# A Minibinder on the Surface of a Bacterial Dehydratase

The binder covers an exposed strand of a bacterial 3-hydroxyacyl-[acyl-carrier-protein] dehydratase and a largely nonpolar patch beside it. All structures and outcomes here are computed predictions, not measurements.

Target: MKLSFEDIKKIIPQRFPFIMIDKIIDIEPGKSATAIKNISGNDIFFLGHFPDKAVMPGAAIIEAMAQASIVLFATAKGDGNGKPQIYLFGSVKARFHHPVFPGDQLIIKVENVKSLPNGAYVSGEAFVDEKKVSEAELVFSVQNE

Starting binder: GDSWEVELRFAEPVSSADLFKVLLRVFDRFIRPDSPARYEIRPGGTLTTELPYNDDKGEPRAATVTIRRN

Predicted complex (target, then binder):
Amino acid sequence: MKLSFEDIKKIIPQRFPFIMIDKIIDIEPGKSATAIKNISGNDIFFLGHFPDKAVMPGAAIIEAMAQASIVLFATAKGDGNGKPQIYLFGSVKARFHHPVFPGDQLIIKVENVKSLPNGAYVSGEAFVDEKKVSEAELVFSVQNE
Amino acid sequence: GDSWEVELRFAEPVSSADLFKVLLRVFDRFIRPDSPARYEIRPGGTLTTELPYNDDKGEPRAATVTIRRN
Repeated sequence: MKLSFEDIKKIIPQRFPFIMIDKIIDIEPGKSATAIKNISGNDIFFLGHFPDKAVMPGAAIIEAMAQASIVLFATAKGDGNGKPQIYLFGSVKARFHHPVFPGDQLIIKVENVKSLPNGAYVSGEAFVDEKKVSEAELVFSVQNE
Repeated sequence: GDSWEVELRFAEPVSSADLFKVLLRVFDRFIRPDSPARYEIRPGGTLTTELPYNDDKGEPRAATVTIRRN
């Protein structure tokens, strides 16, 4: 299953300039999702990061994983049945191996490792040119508004 | 090589916007190559500290941060 940028906006609340995924190229409901973020020199997170060399912040990579995880979780439930949901993060453990630059295409792969009563434990990986640049474990919870 | 591990724990779960702000501050203070504080963490070393931030409602909070330099 594939989702366009407009499809993603119907699922996640993040908007410009904080939306960090461009499209979903593969999704296995309840199991995994693969997202793309094209990195532009005009992305807002390069402001002040860094004057001598633009490097995508690790924080933005983790946010992309978080947003892909929300899409995975929401599509697995088939809900959004009129109730808005809030996604909150209790912990993150992340590793950063290689820098990401303007012009790169970031491939984000997230996997549901364990369902929790009101959330999930998700594993994420990020790739540029098939090289793993980052990986993370995210624990999030879902609240109804 | 120079890879970094960051672990964040929050006393109360946080929005993705607050998560982003905290991670950005960790990178800026401890990990970027020209940070003055980067050398507080020797190669192979670990630092655990509390990092203050203001949440998206302006309330003061802190995150527990563990950083490992490999």

The binder's first strand pairs with the target strand around Phe89–Phe96, while its helix lies across target Phe18 and Pro57–Glu63. Each round makes substitutions in the baseline, the best binder so far, and is compared with it.

## The helix and its neighboring strand

Do Val14→Ile, Leu19→Met and Phe20→Leu impair binding? Yes, the prediction worsens. Leu20 keeps target Ala59 but loses the ring's contacts with Phe18 and Ala60, while Met19 trades target Val92 for Ile62. Reduced coverage may contribute.

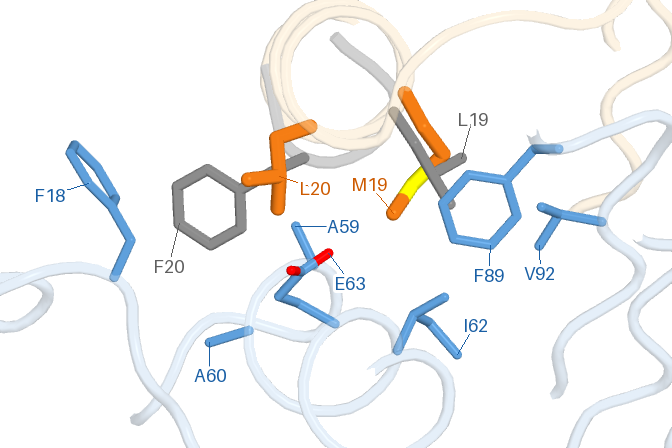
Phe20→Leu and Leu19→Met near Phe18, Ala59 and Val92, with old side chains gray, new ones orange and target residues blue. Here and below, any dashes link polar atoms that lie close in one sampled model; the text counts only contacts that most of the models share.

Is Phe20→Tyr enhancing, neutral or detrimental for predicted affinity? Enhancing, and it enters the baseline. Tyrosine preserves the ring's packing against target Phe18, Ala59 and Ala60. Its hydroxyl may suit the nearby Glu63, though no new hydrogen bond explains the gain.

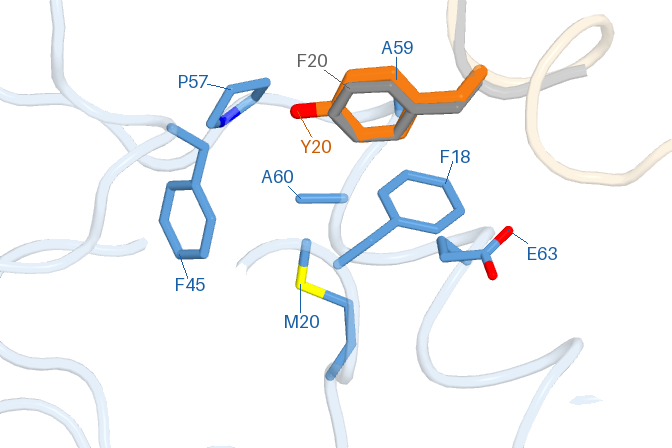
Phe20→Tyr among target Phe18, Ala59, Ala60 and Glu63.

Would a variant with Ser3→Gln, Val6→Met and Ser16→Pro bind less well? Yes, in the model. At the helix's start, proline cannot make serine's hydrogen bonds to target Gln14 and Glu63. Binder Trp4 also loses its backbone bond to target Phe96.

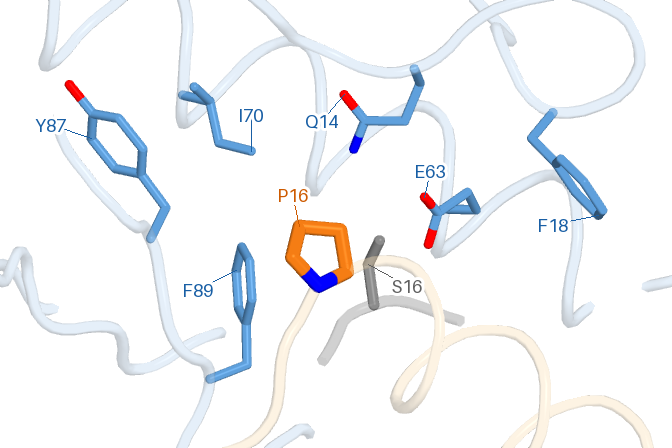
Ser16→Pro near target Gln14, Glu63 and Phe89.

Is the Glu5→Gly, Tyr20→Trp, Leu23→Lys variant affinity-enhancing, affinity-reducing or neutral? Strongly affinity-reducing by prediction, with no reliable placement on the target. Glycine cannot form the salt bridge to target Lys93, tryptophan adds bulk, and lysine puts charge where leucine met target Ala59 and Ile62. Any could be responsible.

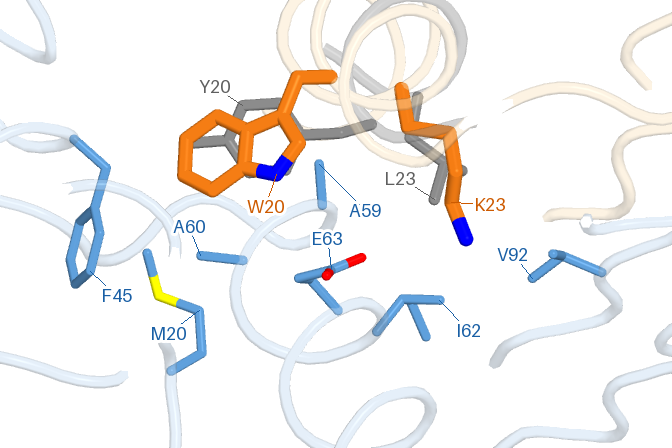
Tyr20→Trp and Leu23→Lys near target Ala59, Ala60 and Ile62.

Do Trp4→Glu, Pro13→Asn and Phe27→Ile help or harm? They harm predicted binding. Asn13 and Ile27 touch more target residues than their predecessors, but binder Ser16 loses its bond to target Glu63, and Leu19 leaves target Val92.

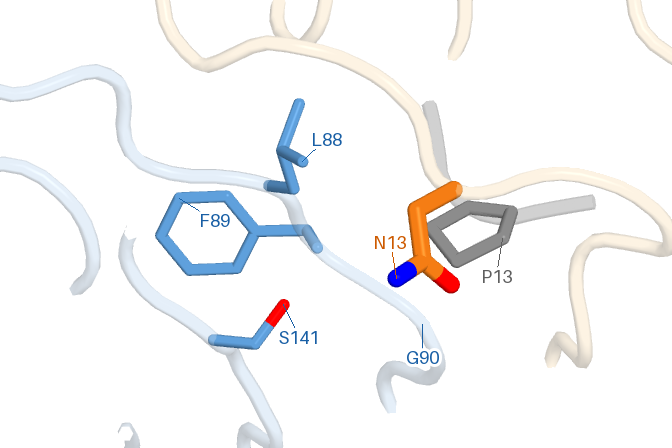
Pro13→Asn beside target Leu88, Phe89 and Gly90.

## The paired strands and their surroundings

Does Phe10→Ile impair binding? Yes, modeled binding weakens. The backbone hydrogen bond to target Gly90 survives, pointing to the side chain: a flat ring may fit beside glycine better than a branched group does.

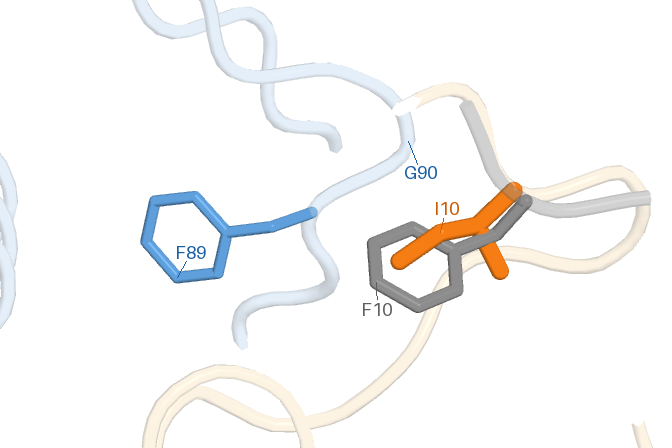
Phe10→Ile beside target Phe89 and Gly90.

How do Trp4→Phe, Glu5→Asp and Leu8→Trp affect predicted affinity? They are detrimental. Trp8 reaches target Ile62, but the shorter Asp5 forms its salt bridge with target Arg95 instead of Lys93. Binder Ser16 also loses both its hydrogen bonds.

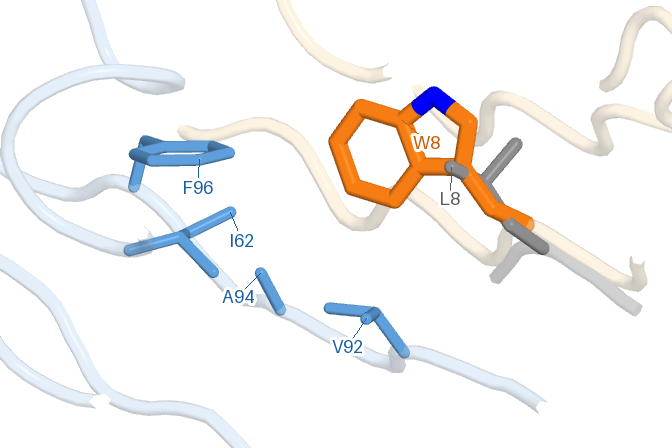
Leu8→Trp near target Ile62, Val92 and Phe96.

Would the Phe10→Gln variant bind less well? Yes, it is expected to bind far less well. Glutamine only grazes target Gly90, and the backbone bond disappears. A flexible, polar side chain seems unable to hold this end of the strand in place.

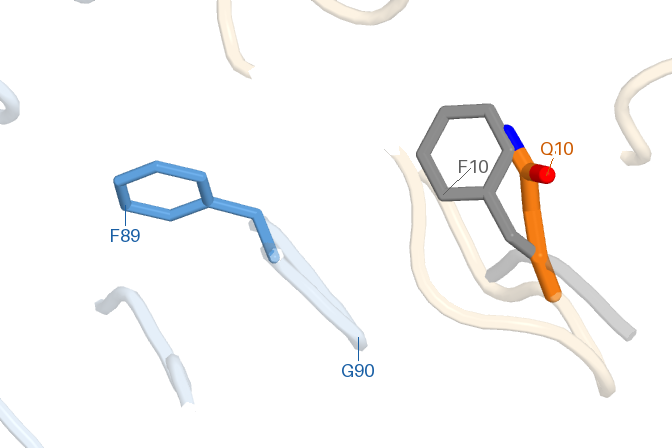
Phe10→Gln beside target Phe89 and Gly90.

Which class fits the Leu8→Gln, Ala17→Phe, Phe27→Glu variant? Neutral in predicted affinity, so the baseline stays. Phe17 rests against target Phe18. Glu27 gives up packing on target Phe96 but hydrogen-bonds to the backbone of Gly58 and Ala59, so gains and losses may cancel.

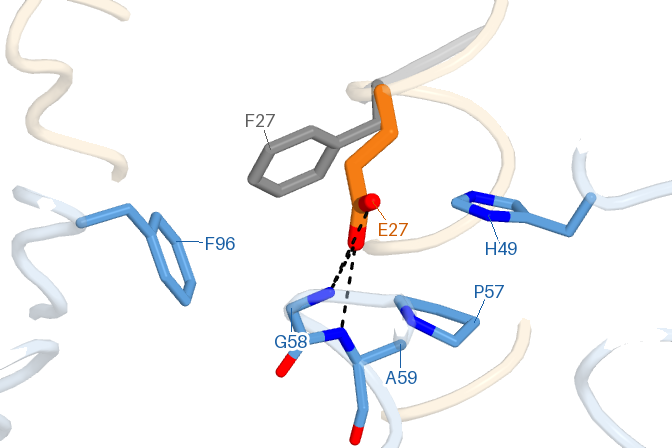
Phe27→Glu near target Gly58, Ala59 and Phe96.

Do Ser3→Pro, Glu7→Asp and Phe10→Tyr help or harm? They harm the prediction greatly, leaving no dependable bound arrangement. Proline and aspartate both tend to disfavor strands, and tyrosine adds a hydroxyl near target Gly90, but their effects cannot be separated.

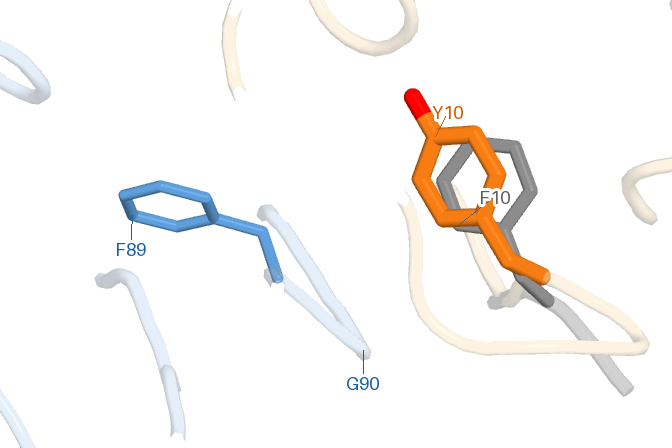
Phe10→Tyr beside target Phe89 and Gly90.

## The helix and the loop beyond it

Do Ser3→Thr, Leu23→Met and Leu24→Gln impair binding? No, predicted binding improves, and all three are kept. Threonine, which suits strands, sits more firmly against target His97. Met23 exchanges target Ile62 for Phe96, while Gln24 retains Ala59 but loosens from Pro57. None earns the credit alone.

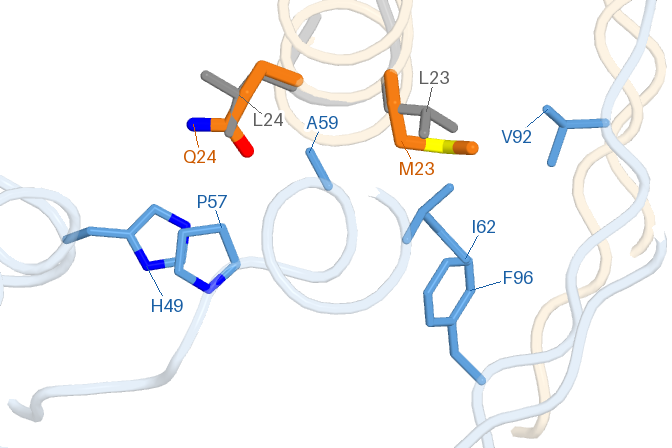
Leu23→Met and Leu24→Gln near target Pro57, Ala59 and Phe96.

What is the effect of Arg32→Asp, Tyr39→Ala and Pro43→Lys on modeled affinity? Enhancing, and this becomes the baseline. Asp32 lies against target Phe50 as arginine did, and the other two positions make no lasting target contact. The contacts leave the gain unexplained.

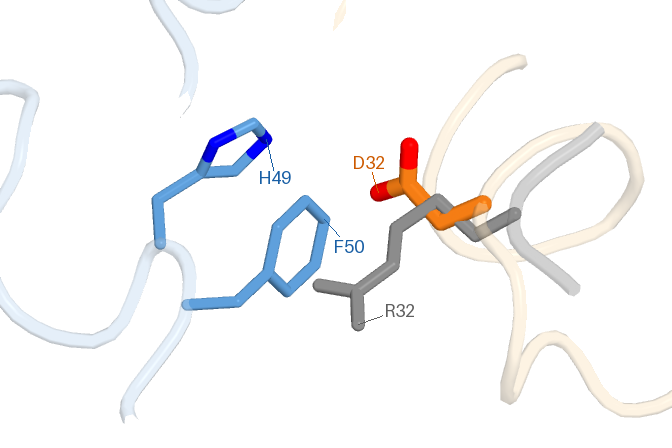
Arg32→Asp beside target His49 and Phe50.

Would a binder with Ser15→Phe, Leu19→Phe and Met23→Gln bind less well? Yes, far less well by prediction. Both new rings add contacts, with Phe19 reaching target Ile62. However, Gln23 sets a polar amide against nonpolar target Ala59 and Ile62, which, along with crowding, may outweigh them.

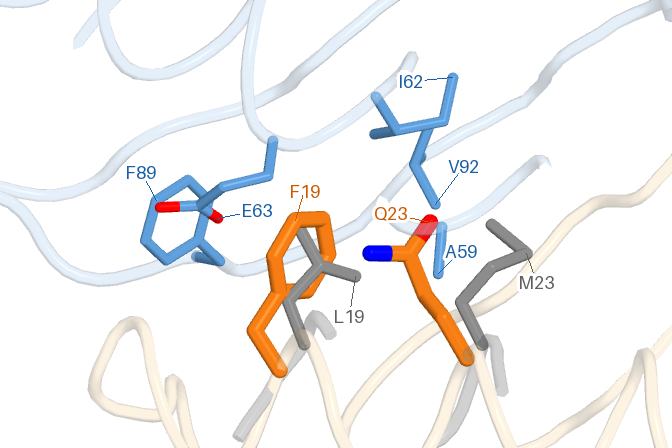
Leu19→Phe and Met23→Gln near target Ala59, Ile62 and Phe89.

Does the Val14→Met, Gln24→Trp, Phe27→Met variant enhance or reduce affinity? The model shows a steep reduction. Trp24 spreads over target His49, Pro57 and Ala59, but Met27 loses target Gly58, and binder Thr3 parts from target His97. Bulk at the helix may shift the binder's seating.

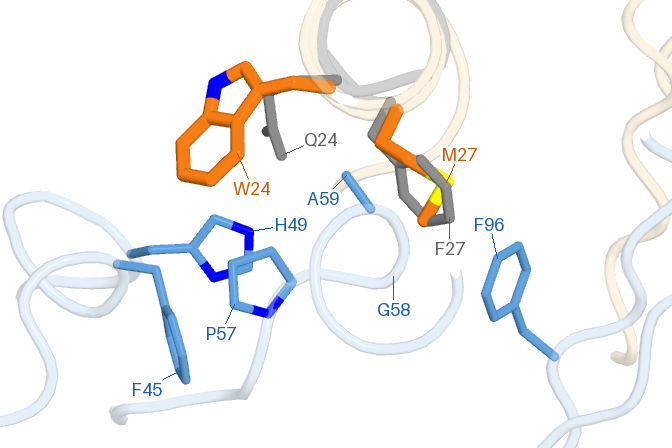
Gln24→Trp and Phe27→Met near target His49, Pro57 and Gly58.

## Along the strand to the start of the helix

Are Thr3→His, Trp4→Phe and Leu8→Tyr helpful or harmful? Very harmful to predicted binding. Tyr8 adds packing on target Val92, but His3 lacks threonine's hydrogen bond to target His97, and Phe4 loses the backbone bond to target Phe96. The strand's tip appears to loosen.

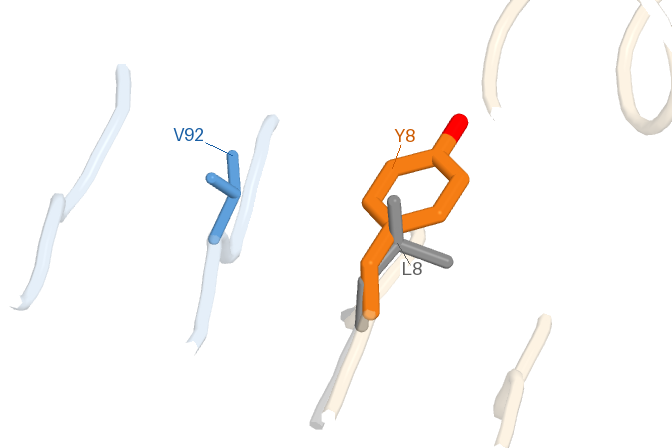
Leu8→Tyr beside target Val92.

Do Phe10→Trp, Pro13→Phe and Asp32→Met impair binding? Yes, computed binding declines. Trp10 keeps its backbone bond but packs against target Ser91 instead of Gly90, and Phe13 extends to target Phe140 and Ser141. Meanwhile, binder Ser16 loses target Gln14 and Phe89, perhaps displaced by the larger rings.

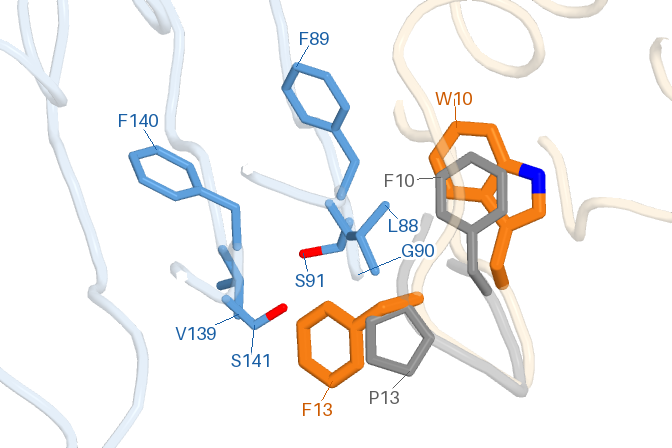
Pro13→Phe and Phe10→Trp near target Leu88, Gly90 and Phe140.

Are Phe10→Met, Tyr20→Met and Asp32→Arg enhancing, neutral or detrimental? Severely detrimental to predicted affinity. Met10 loses the backbone bond to target Gly90, and Met20 keeps Ala59 without Ala60 or Glu63. Flexible chains seem poor replacements for these rings, though the restored arginine may also contribute.

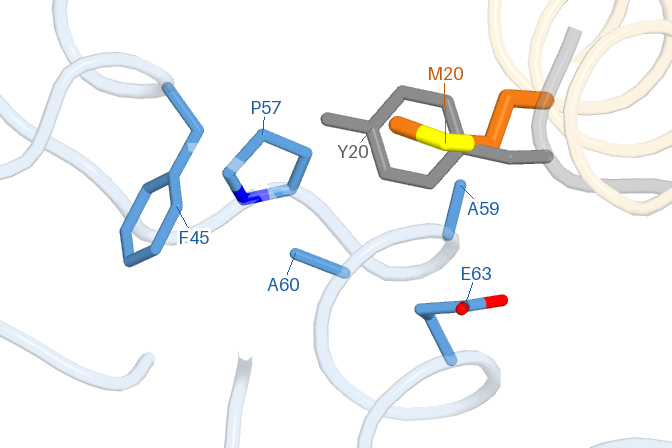
Tyr20→Met near target Ala59, Ala60 and Glu63.

Would the Arg9→Trp, Ser16→Asp, Asp18→Thr variant bind less well? No, it is predicted to bind better and is kept. Asp16 retains the hydrogen bond to target Gln14 but trades the one to Glu63 for a close approach of like charges. Trp9 only brushes the target, Thr18 makes no steady contact, and binder Ala17 settles against target Phe18. These contacts do not clearly explain the improvement.

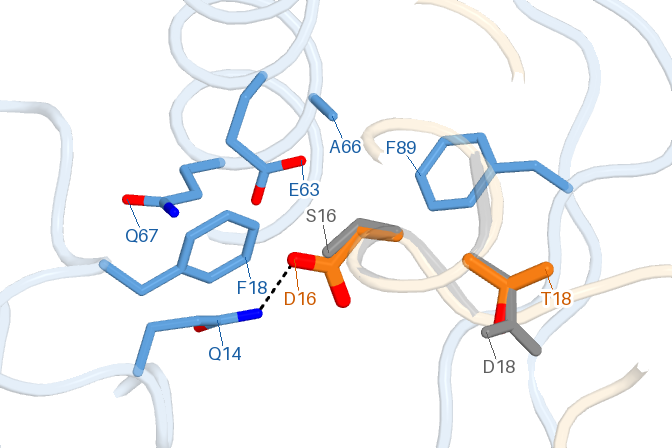
Ser16→Asp and Asp18→Thr, with target Gln14, Glu63 and Phe89.

## What this surface wants

The last variant is the best overall, with a confidently modeled interface and far better predicted binding than the start.

Final binder: GDTWEVELWFAEPVSDATLYKVMQRVFDRFIDPDSPARAEIRKGGTLTTELPYNDDKGEPRAATVTIRRN

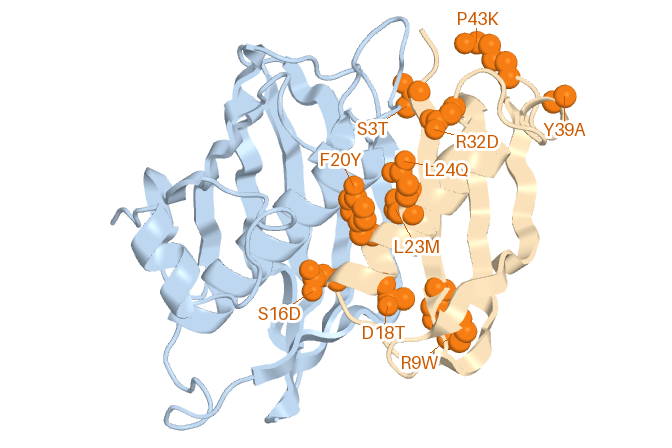
The final complex, with target pale blue, binder pale orange and side chains changed from the start as orange spheres.

The predictions favor continuous strand pairing, from binder positions 4, 6, 8, 10 and 14 to the backbone of target Phe96, Ala94, Val92, Gly90 and Phe89. The best design supports this with Thr3 at target His97 and Glu5 at target Lys93.

Single substitutions give the firmest lessons for the binder: phenylalanine at 10 outperforms isoleucine and especially glutamine, and tyrosine at 20 outperforms phenylalanine. Grouped changes more tentatively favor a small hydrogen-bonding residue at 16, facing target Gln14, and nonpolar chains at 19 and 23. Position 27 may accept either a ring or a glutamate that bonds to the target's backbone.

The models argue against removing the rings at 10 and 20, placing polar groups at 23, and adding bulk just to touch more of the target, since extra contacts often come at the expense of existing hydrogen bonds.